# Design review: an antibody Fv against a repressor

The starting design is an antibody Fv with no dependable predicted placement on its target, a repressor protein or one domain of it. Every structure and outcome here is computed, and none is measured.

Target: MCYDYSKLAGRIVEKFGTQYNFAIAMGLSERTISLKMNGKVSWKDTEITKACKLLDLETNFIHLYFFKEKVHVCEQR

Starting design: VH: EVQLQQSGAELVKPGASVKLSCTASGFTNTYLFMHWVKQRPEQGLEWIGRIDPLTGLTKYDPKFQGKATITADTSSNAAYLQLSSLTSEDTAVYFCARYSGYLEYWGQGTLVTVSS VL: DIVLTQSPASLAVSLGQRATISCRASESLSNIPFDQLHWYQQKPGQPPKLLIYRVSNLASGIPTRFSGSGSRTDFTLTINPVEADDVATYYCQQSYGPYRAFGGGTKLEIK

Computed backbone of the complex, before any changes:
Amino acid sequence: MCYDYSKLAGRIVEKFGTQYNFAIAMGLSERTISLKMNGKVSWKDTEITKACKLLDLETNFIHLYFFKEKVHVCEQR
Amino acid sequence: EVQLQQSGAELVKPGASVKLSCTASGFTNTYLFMHWVKQRPEQGLEWIGRIDPLTGLTKYDPKFQGKATITADTSSNAAYLQLSSLTSEDTAVYFCARYSGYLEYWGQGTLVTVSS
Amino acid sequence: DIVLTQSPASLAVSLGQRATISCRASESLSNIPFDQLHWYQQKPGQPPKLLIYRVSNLASGIPTRFSGSGSRTDFTLTINPVEADDVATYYCQQSYGPYRAFGGGTKLEIK
């Protein structure tokens, strides 16, 4: 299952400027964040919780940032 | 071009309510937070609050709890500030503002004058 | 809630000299790797204009004679050299967490 992280990416840029800066705040490598954002590595529940605190996201709306399915599911676009 | 356009000046009586609008155009990310800021004549800037237009959720400075209500309409790319139970302390210019990457945009401001 | 204290409230500086404006936060603004403190310029009858974001990054179109520094709770805006166009009020603003706050402002004049 592929997820659309475009809203999450927008919040990262708004708050931290880059994925690199966000990775530092998360305590993760930029490579790890890149793999998660590209759908190659899954998000852990503790990572989602930490990201929400850092990005000022409400937990009731996690599905809009982390679990939004792409319109063309895992098809090469 | 990227732009925040605010509604026109308001002259209102004490005890009334007013609803101000801010319309965004030219933004590629339409889900950026919209902020409202108050400035009384010859005074500093006061942050009122903001809305996440994706979720409709708001945050307010405690001073504005019960005074201000922020809403949004994503279909029209607009956010609104409603001020209730107006007093002379509410006479001010009200700005909307939005963050977008490394750019920040402000509306031109809307003057609200509360007089009897 | 975080309080920002600017000093001085007003400042008169000769053309060509250095102006230094201070902003102190009641709590640390650090979101490692950077601090969430920004500077704005406002001229009468205009909305505020972003000068510097995240302590030291110049906004697009802002001259290099504006610079910012500091960390955690203590931050400085420097204008060097001061030009006539710099007559304005300057505000610091924090974006740490879900709330925002502005400093009280510093009015810069040419003496």

Binder residues carry the prefix H: for the heavy chain or L: for the light chain, and unprefixed residues belong to the target. Numbering is sequential along each chain rather than by an antibody scheme. Each design is made from, and compared with, the incumbent, the best design so far.

## 1. H:D52T/L:N31D

These mutations remove a negative charge from CDR-H2 and add one to CDR-L1. Neither original residue has an assignable partner. Upon H:D52T/L:N31D, the complex is predicted to form less readily. The placement stays uncertain, so contacts cannot explain the decline or apportion it between the mutations. The starting design remains the incumbent.

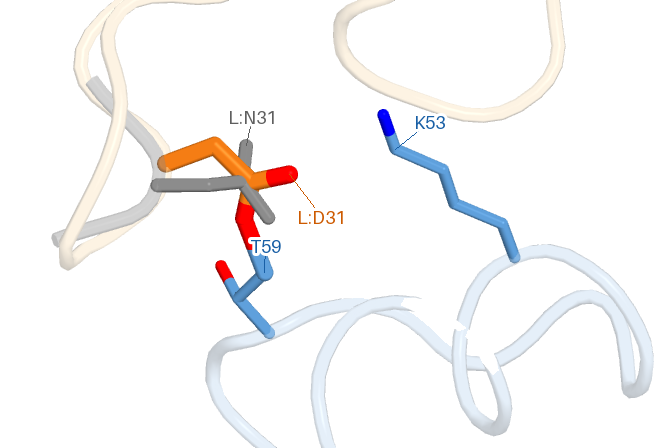
L:N31D with target Lys53 and Thr59, the old binder laid onto the new pose; in close-ups the old side chain is gray, the new one orange and target residues blue. Only one of the repeated predictions is pictured each time, with dashes for its possible hydrogen bonds; some don't hold up in repeat predictions, and the text doesn't count them.

## 2. L:Y96R

L:Tyr96 in CDR-L3, also without a known partner, becomes a flexible, positively charged arginine. With this variant, the binder is expected to hold the target more tightly. A defined pose emerges, in which L:Arg96 hydrogen-bonds through its backbone to the helical Lys15. Such a bond needs no particular side chain, so the benefit may lie in how the loop settles. L:Y96R is carried forward.

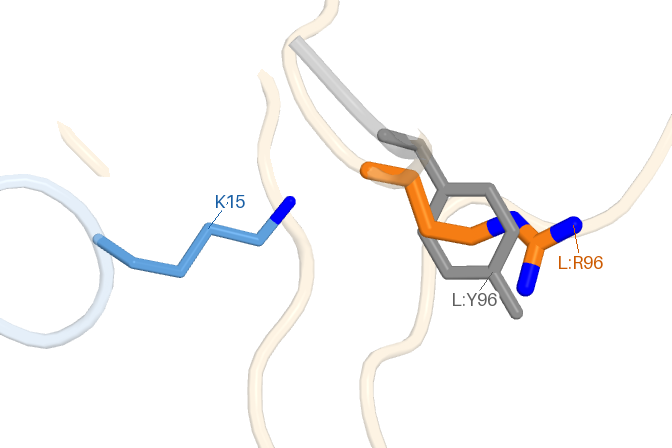
L:Y96R with target Lys15.

## 3. H:L57G/H:Y99M

H:Leu57 in CDR-H2 rests against the target loop residues Glu58 and Phe61, while H:Tyr99 in CDR-H3 only grazes Glu14. If we introduce H:L57G/H:Y99M, the prediction is looser binding. H:Gly57 keeps no lasting contact, H:Met99 still grazes Glu14, and L:Arg100 comes near the like-charged Lys15. Losing the leucine's nonpolar cover over Phe61 is a plausible cause, though the pair does not isolate it. Neither mutation is kept.

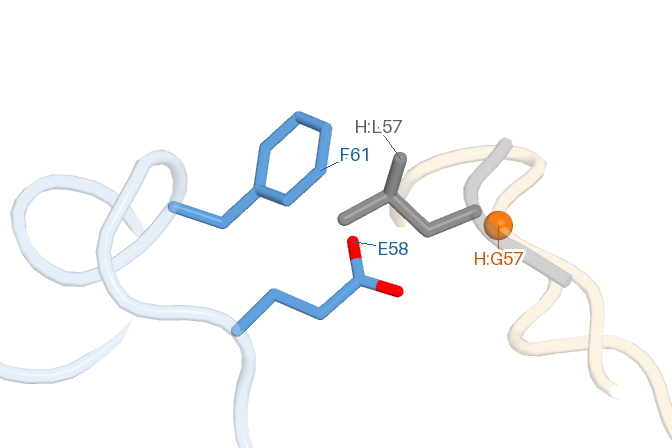
H:L57G with target Glu58 and Phe61.

## 4. L:F34Y

L:Phe34 in CDR-L1 lies against Phe16, Asn21 and Ile24, a largely nonpolar helical patch. Tyrosine adds a hydroxyl to its ring. The modelled interaction between the target and the L:F34Y variant suffers greatly, and the pose becomes uncertain. The patch may have no room for the hydroxyl, or no partner to repay its burial. The incumbent stands.

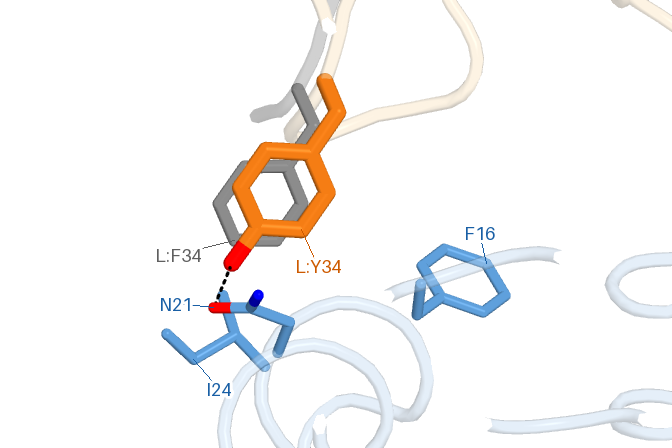
L:F34Y with target Phe16, Asn21 and Ile24.

## 5. L:F34T

The same ring, set against Phe16, Asn21 and Ile24, gives way to a small, branched, polar side chain. L:F34T is predicted to impair binding severely. Again the Fv has no reliable placement. Threonine probably cannot cover the surface that phenylalanine does, and L:Phe34 stays.

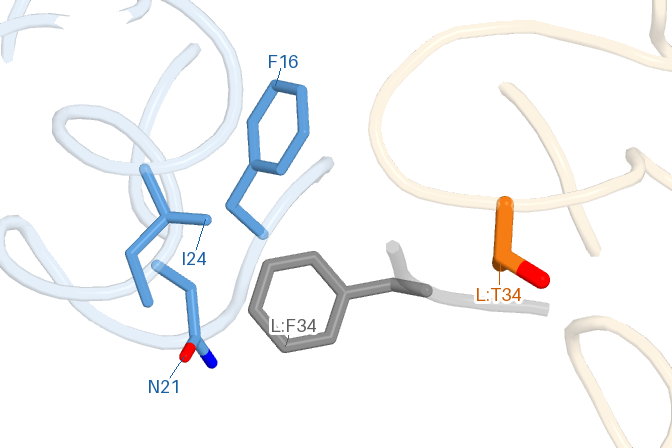
L:F34T with target Phe16, Asn21 and Ile24.

## 6. H:F33E

H:Phe33 in CDR-H1 leans on the helical Arg11, and glutamate offers that residue an opposite charge. The computed change in binding for H:F33E is a large decrease. No salt bridge can be established, because the pose is no longer well defined. A flat ring probably suits the arginine better here, and an acid may be repelled by nearby Glu14 and Asp56. The mutation is dropped.

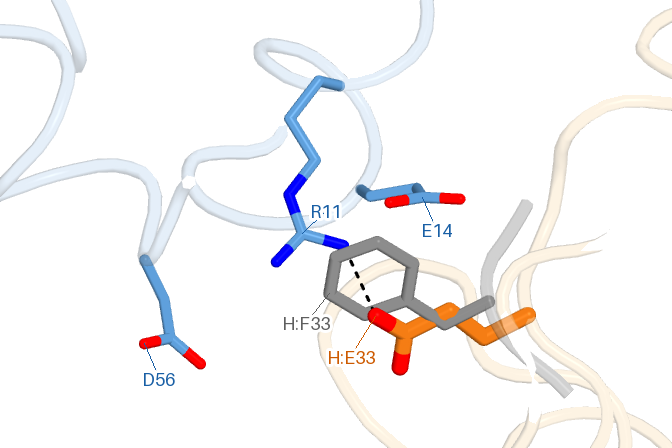
H:F33E with target Arg11, Glu14 and Asp56.

## 7. H:F33D

Here the ring beside Arg11 is replaced by the shorter acid, aspartate. Upon H:F33D, the complex is predicted to form less readily, a plain decline but a smaller one than with glutamate. The placement is again unresolved, leaving that difference unexplained. Both results suggest that an opposite charge cannot replace the ring's contact, and H:Phe33 stays.

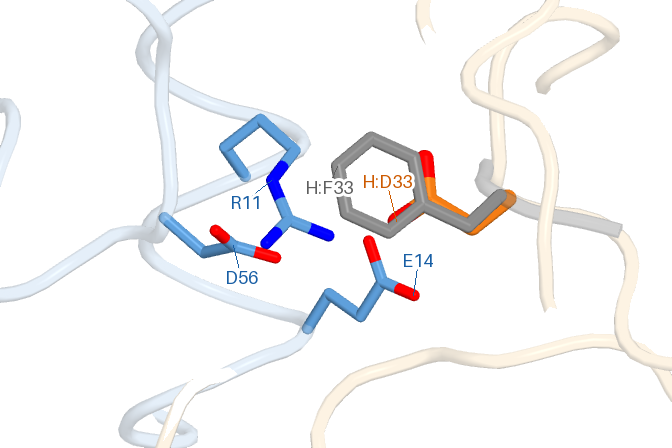
H:F33D with target Arg11, Glu14 and Asp56, the variant laid onto the earlier design's pose.

## 8. L:F34P

Proline replaces the ring that meets Phe16, Asn21 and Ile24, directly after L:Pro33. With this variant, the binder is expected to hold the target far more loosely. It finds no settled position. Proline is nonpolar but short, and it restricts the backbone. Taken with tyrosine and threonine, this suggests that the patch needs both the size and the nonpolar character of phenylalanine. The incumbent is unchanged.

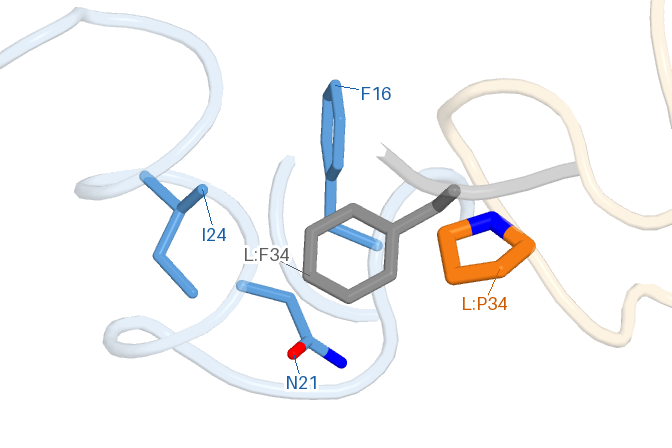
L:F34P with target Phe16, Asn21 and Ile24.

## 9. H:Y99M/L:R100Y

H:Tyr99 brushes Glu14, and L:Arg100 in CDR-L3 has no persistent target partner. If we introduce H:Y99M/L:R100Y, the prediction is tighter binding. Neither new side chain holds a contact of its own. H:Ser100 now rests against Glu14, while H:Gly101 loses a backbone-to-backbone hydrogen bond with Val13 and L:Pro98 leaves Asp56.

The effect looks indirect, perhaps a reseating of the loops or the removal of positive charge from the vicinity of Lys15. H:Y99M also appears in design 3, but never alone, so neither mutation can take the credit. Both join L:Y96R in the new incumbent.

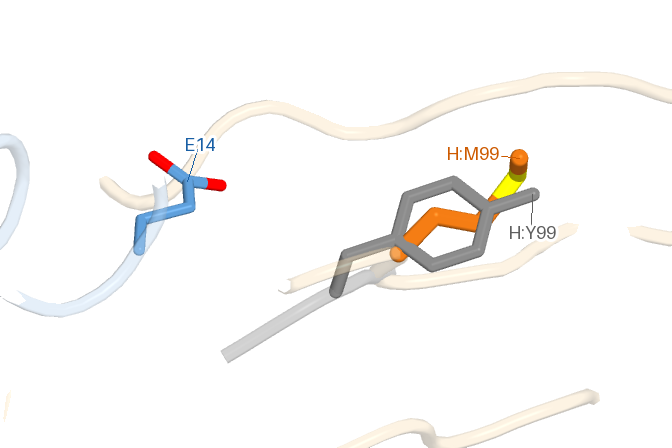
H:Y99M with target Glu14.

## 10. H:F33K/L:R96L

H:Phe33 now touches Arg11 and Glu14 and makes a backbone hydrogen bond to Glu14. L:Arg96 has its backbone bond to Lys15. The modelled interaction between the target and the H:F33K/L:R96L variant suffers.

H:Lys33 keeps the backbone bond and forms a salt bridge with Glu14, but sits close to the like-charged Arg11. L:Leu96 loses the link to Lys15. Elsewhere, H:Asp52 trades its hydrogen bond to Tyr65 for a salt bridge with Arg11, and L:Pro33 meets Ala25. A site flanked by both charges may suit a neutral ring best, although either mutation could be responsible. Neither is kept.

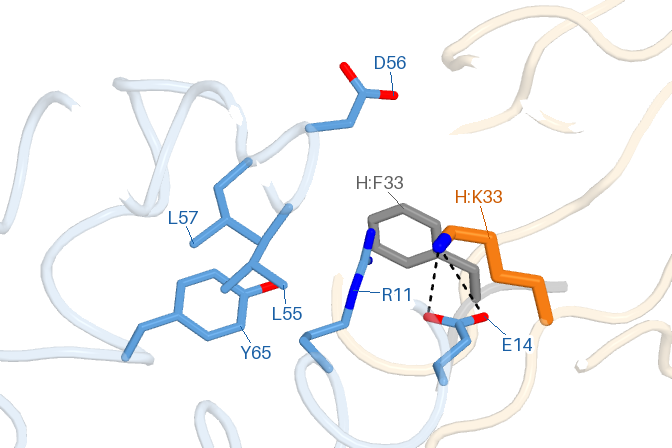
H:F33K with target Arg11, Glu14, Leu55, Asp56, Leu57 and Tyr65.

## 11. H:T55Y

H:Thr55 in CDR-H2 sits against Phe61, and tyrosine puts a much larger side chain there. H:T55Y is predicted to impair binding severely.

H:Tyr55 reaches Lys7 and Leu64 instead, and hydrogen-bonds to the Leu64 backbone. H:Asp52 gains a salt bridge with Lys7. However, H:Leu54 loses Leu64 and Tyr65, H:Leu57 loses Glu58, and H:Arg50 approaches the like-charged Arg11. The bulky ring seems to win its contacts by displacing its neighbors. The incumbent stands.

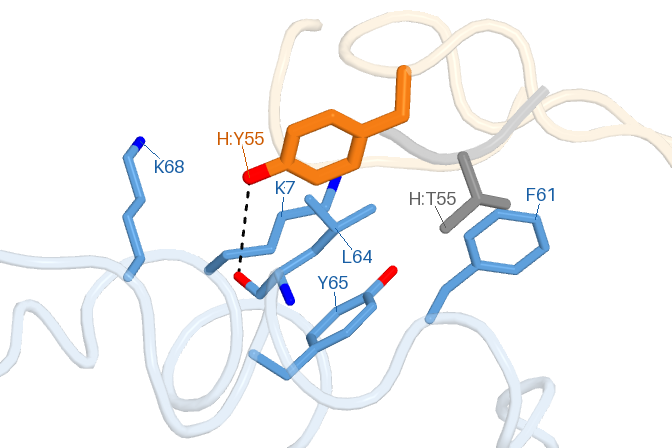
H:T55Y with target Lys7, Phe61, Leu64, Tyr65 and Lys68.

## 12. H:Y102R

H:Tyr102 in CDR-H3 lies over Val13 and the loop residue Gly17. The computed change in binding for H:Y102R is a decrease. H:Arg102 only skims Glu14, without forming a salt bridge, and L:Pro33 picks up Ala25. A broad ring probably covers this uncharged surface better than a flexible, charged chain does. H:Tyr102 stays.

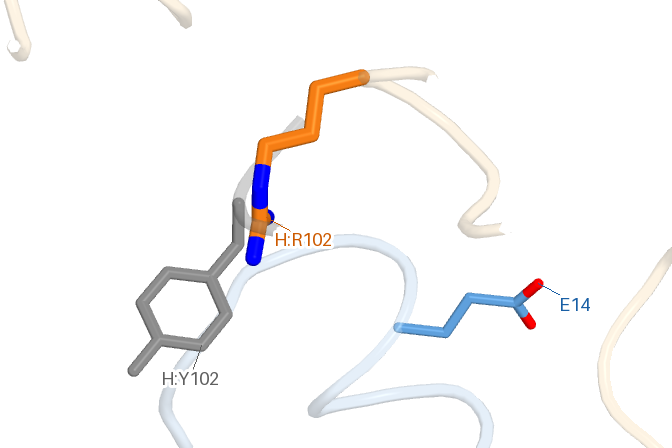
H:Y102R with target Glu14, the old binder laid onto the new pose.

## 13. H:L54G

H:Leu54 in CDR-H2 nestles among the helical residues Lys7, Leu64 and Tyr65. Upon H:L54G, the complex is predicted to form far less readily, and its arrangement becomes uncertain. Glycine removes the nonpolar side chain and adds flexibility to the loop. Together with design 11, this suggests that the leucine is an anchor. The mutation is dropped.

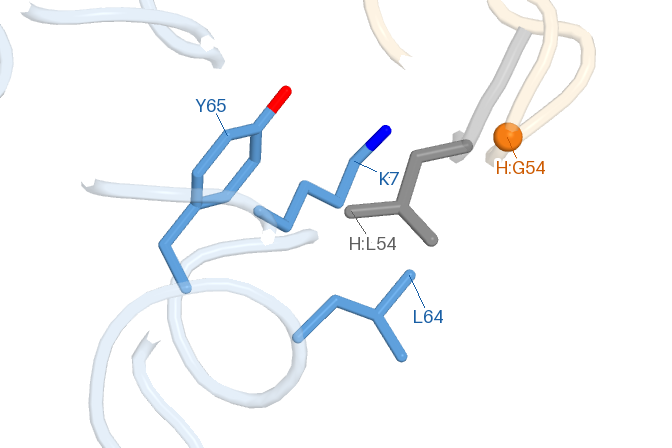
H:L54G with target Lys7, Leu64 and Tyr65.

## 14. H:N29F

H:Asn29 in CDR-H1 makes only glancing contact with Gly10. Once it becomes phenylalanine, the binder is expected to hold the target far more loosely. No trustworthy pose remains, so contacts do not explain the loss. The ring might crowd the target helix or reshape CDR-H1. The incumbent is unchanged.

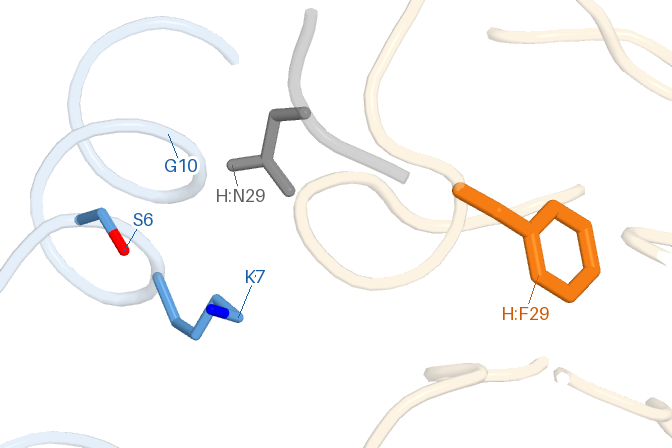
H:N29F with target Ser6, Lys7 and Gly10, the variant laid onto the earlier design's pose.

## 15. L:R96D

This mutation reverses the charge of L:Arg96, whose backbone bonds to Lys15. If we introduce L:R96D, the prediction is much tighter binding. L:Asp96 itself has no lasting target contact. Instead, L:Ile32 in CDR-L1 settles against Lys15, Phe16 and Leu54, while L:Pro33 leaves Ile24.

The gain plausibly comes from this repositioning of CDR-L1. An acid may also be more comfortable near Lys15, but charge alone cannot be the explanation, since arginine improves on tyrosine here. L:R96D is carried forward.

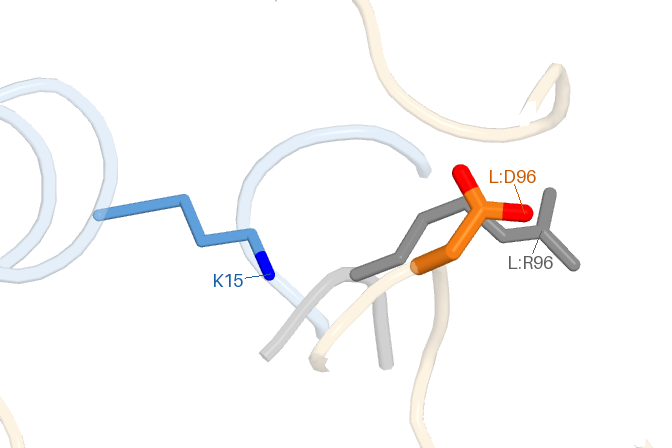
L:R96D with target Lys15.

## 16. H:S100G

H:Ser100 in CDR-H3 rests against Glu14. The modelled interaction between the target and the H:S100G variant suffers greatly. H:Gly100 only grazes Glu14, and a new contact between H:Phe33 and Glu14 does not compensate. The small side chain may both fill a gap and steady the loop. H:Ser100 stays.

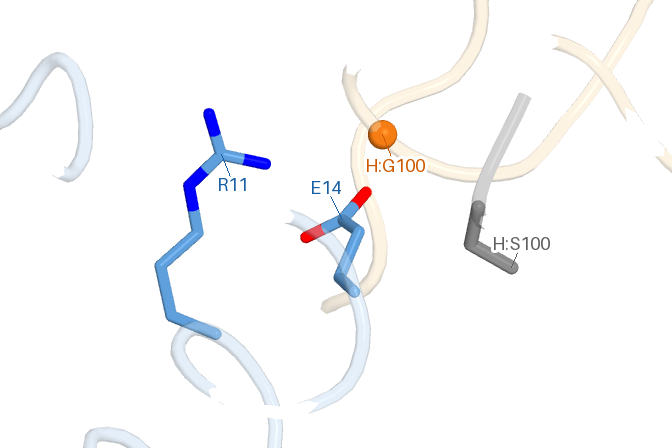
H:S100G with target Arg11 and Glu14.

## The resulting design

Design 15 is the overall best. It carries H:Y99M/L:Y96D/L:R100Y relative to the start, has a confidently modelled interface, and is predicted to bind far better.

Final design: VH: EVQLQQSGAELVKPGASVKLSCTASGFTNTYLFMHWVKQRPEQGLEWIGRIDPLTGLTKYDPKFQGKATITADTSSNAAYLQLSSLTSEDTAVYFCARMSGYLEYWGQGTLVTVSS VL: DIVLTQSPASLAVSLGQRATISCRASESLSNIPFDQLHWYQQKPGQPPKLLIYRVSNLASGIPTRFSGSGSRTDFTLTINPVEADDVATYYCQQSDGPYYAFGGGTKLEIK

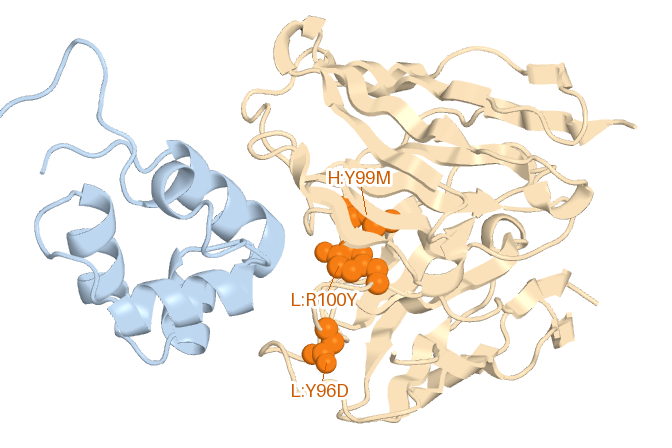
The whole final complex, with the target pale blue, the binder pale orange and side chains that differ from the start as orange spheres.

## What this target wants

The predictions favor two nonpolar anchors. In the light chain, L:Phe34 covers Phe16, Asn21 and Ile24, supported by L:Ile32 against Lys15, Phe16 and Leu54 and by L:Pro33 against Ala25. In the heavy chain, H:Leu54 sits among Lys7, Leu64 and Tyr65, with a compact H:Thr55 and a nonpolar H:Leu57 at Phe61.

Around Arg11 and Glu14, they favor a neutral ring at H:33 and serine over glycine at H:100. Polar contacts complete the modelled interface, though none is tested alone. H:Arg50 forms a salt bridge with Asp56, H:Lys59 bridges Asp56 and Glu58, H:Asp52 hydrogen-bonds to Tyr65, and the L:Ser95 backbone bonds to Lys15.

The predictions also favor aspartate at L:96 and the H:Met99/L:Tyr100 pair. None of these holds a target contact, so they probably work by positioning the loops. The changes to avoid are charge at H:33, arginine at H:102, large rings at H:29 or H:55, glycine in place of contacting side chains, and replacement of L:Phe34, even by tyrosine.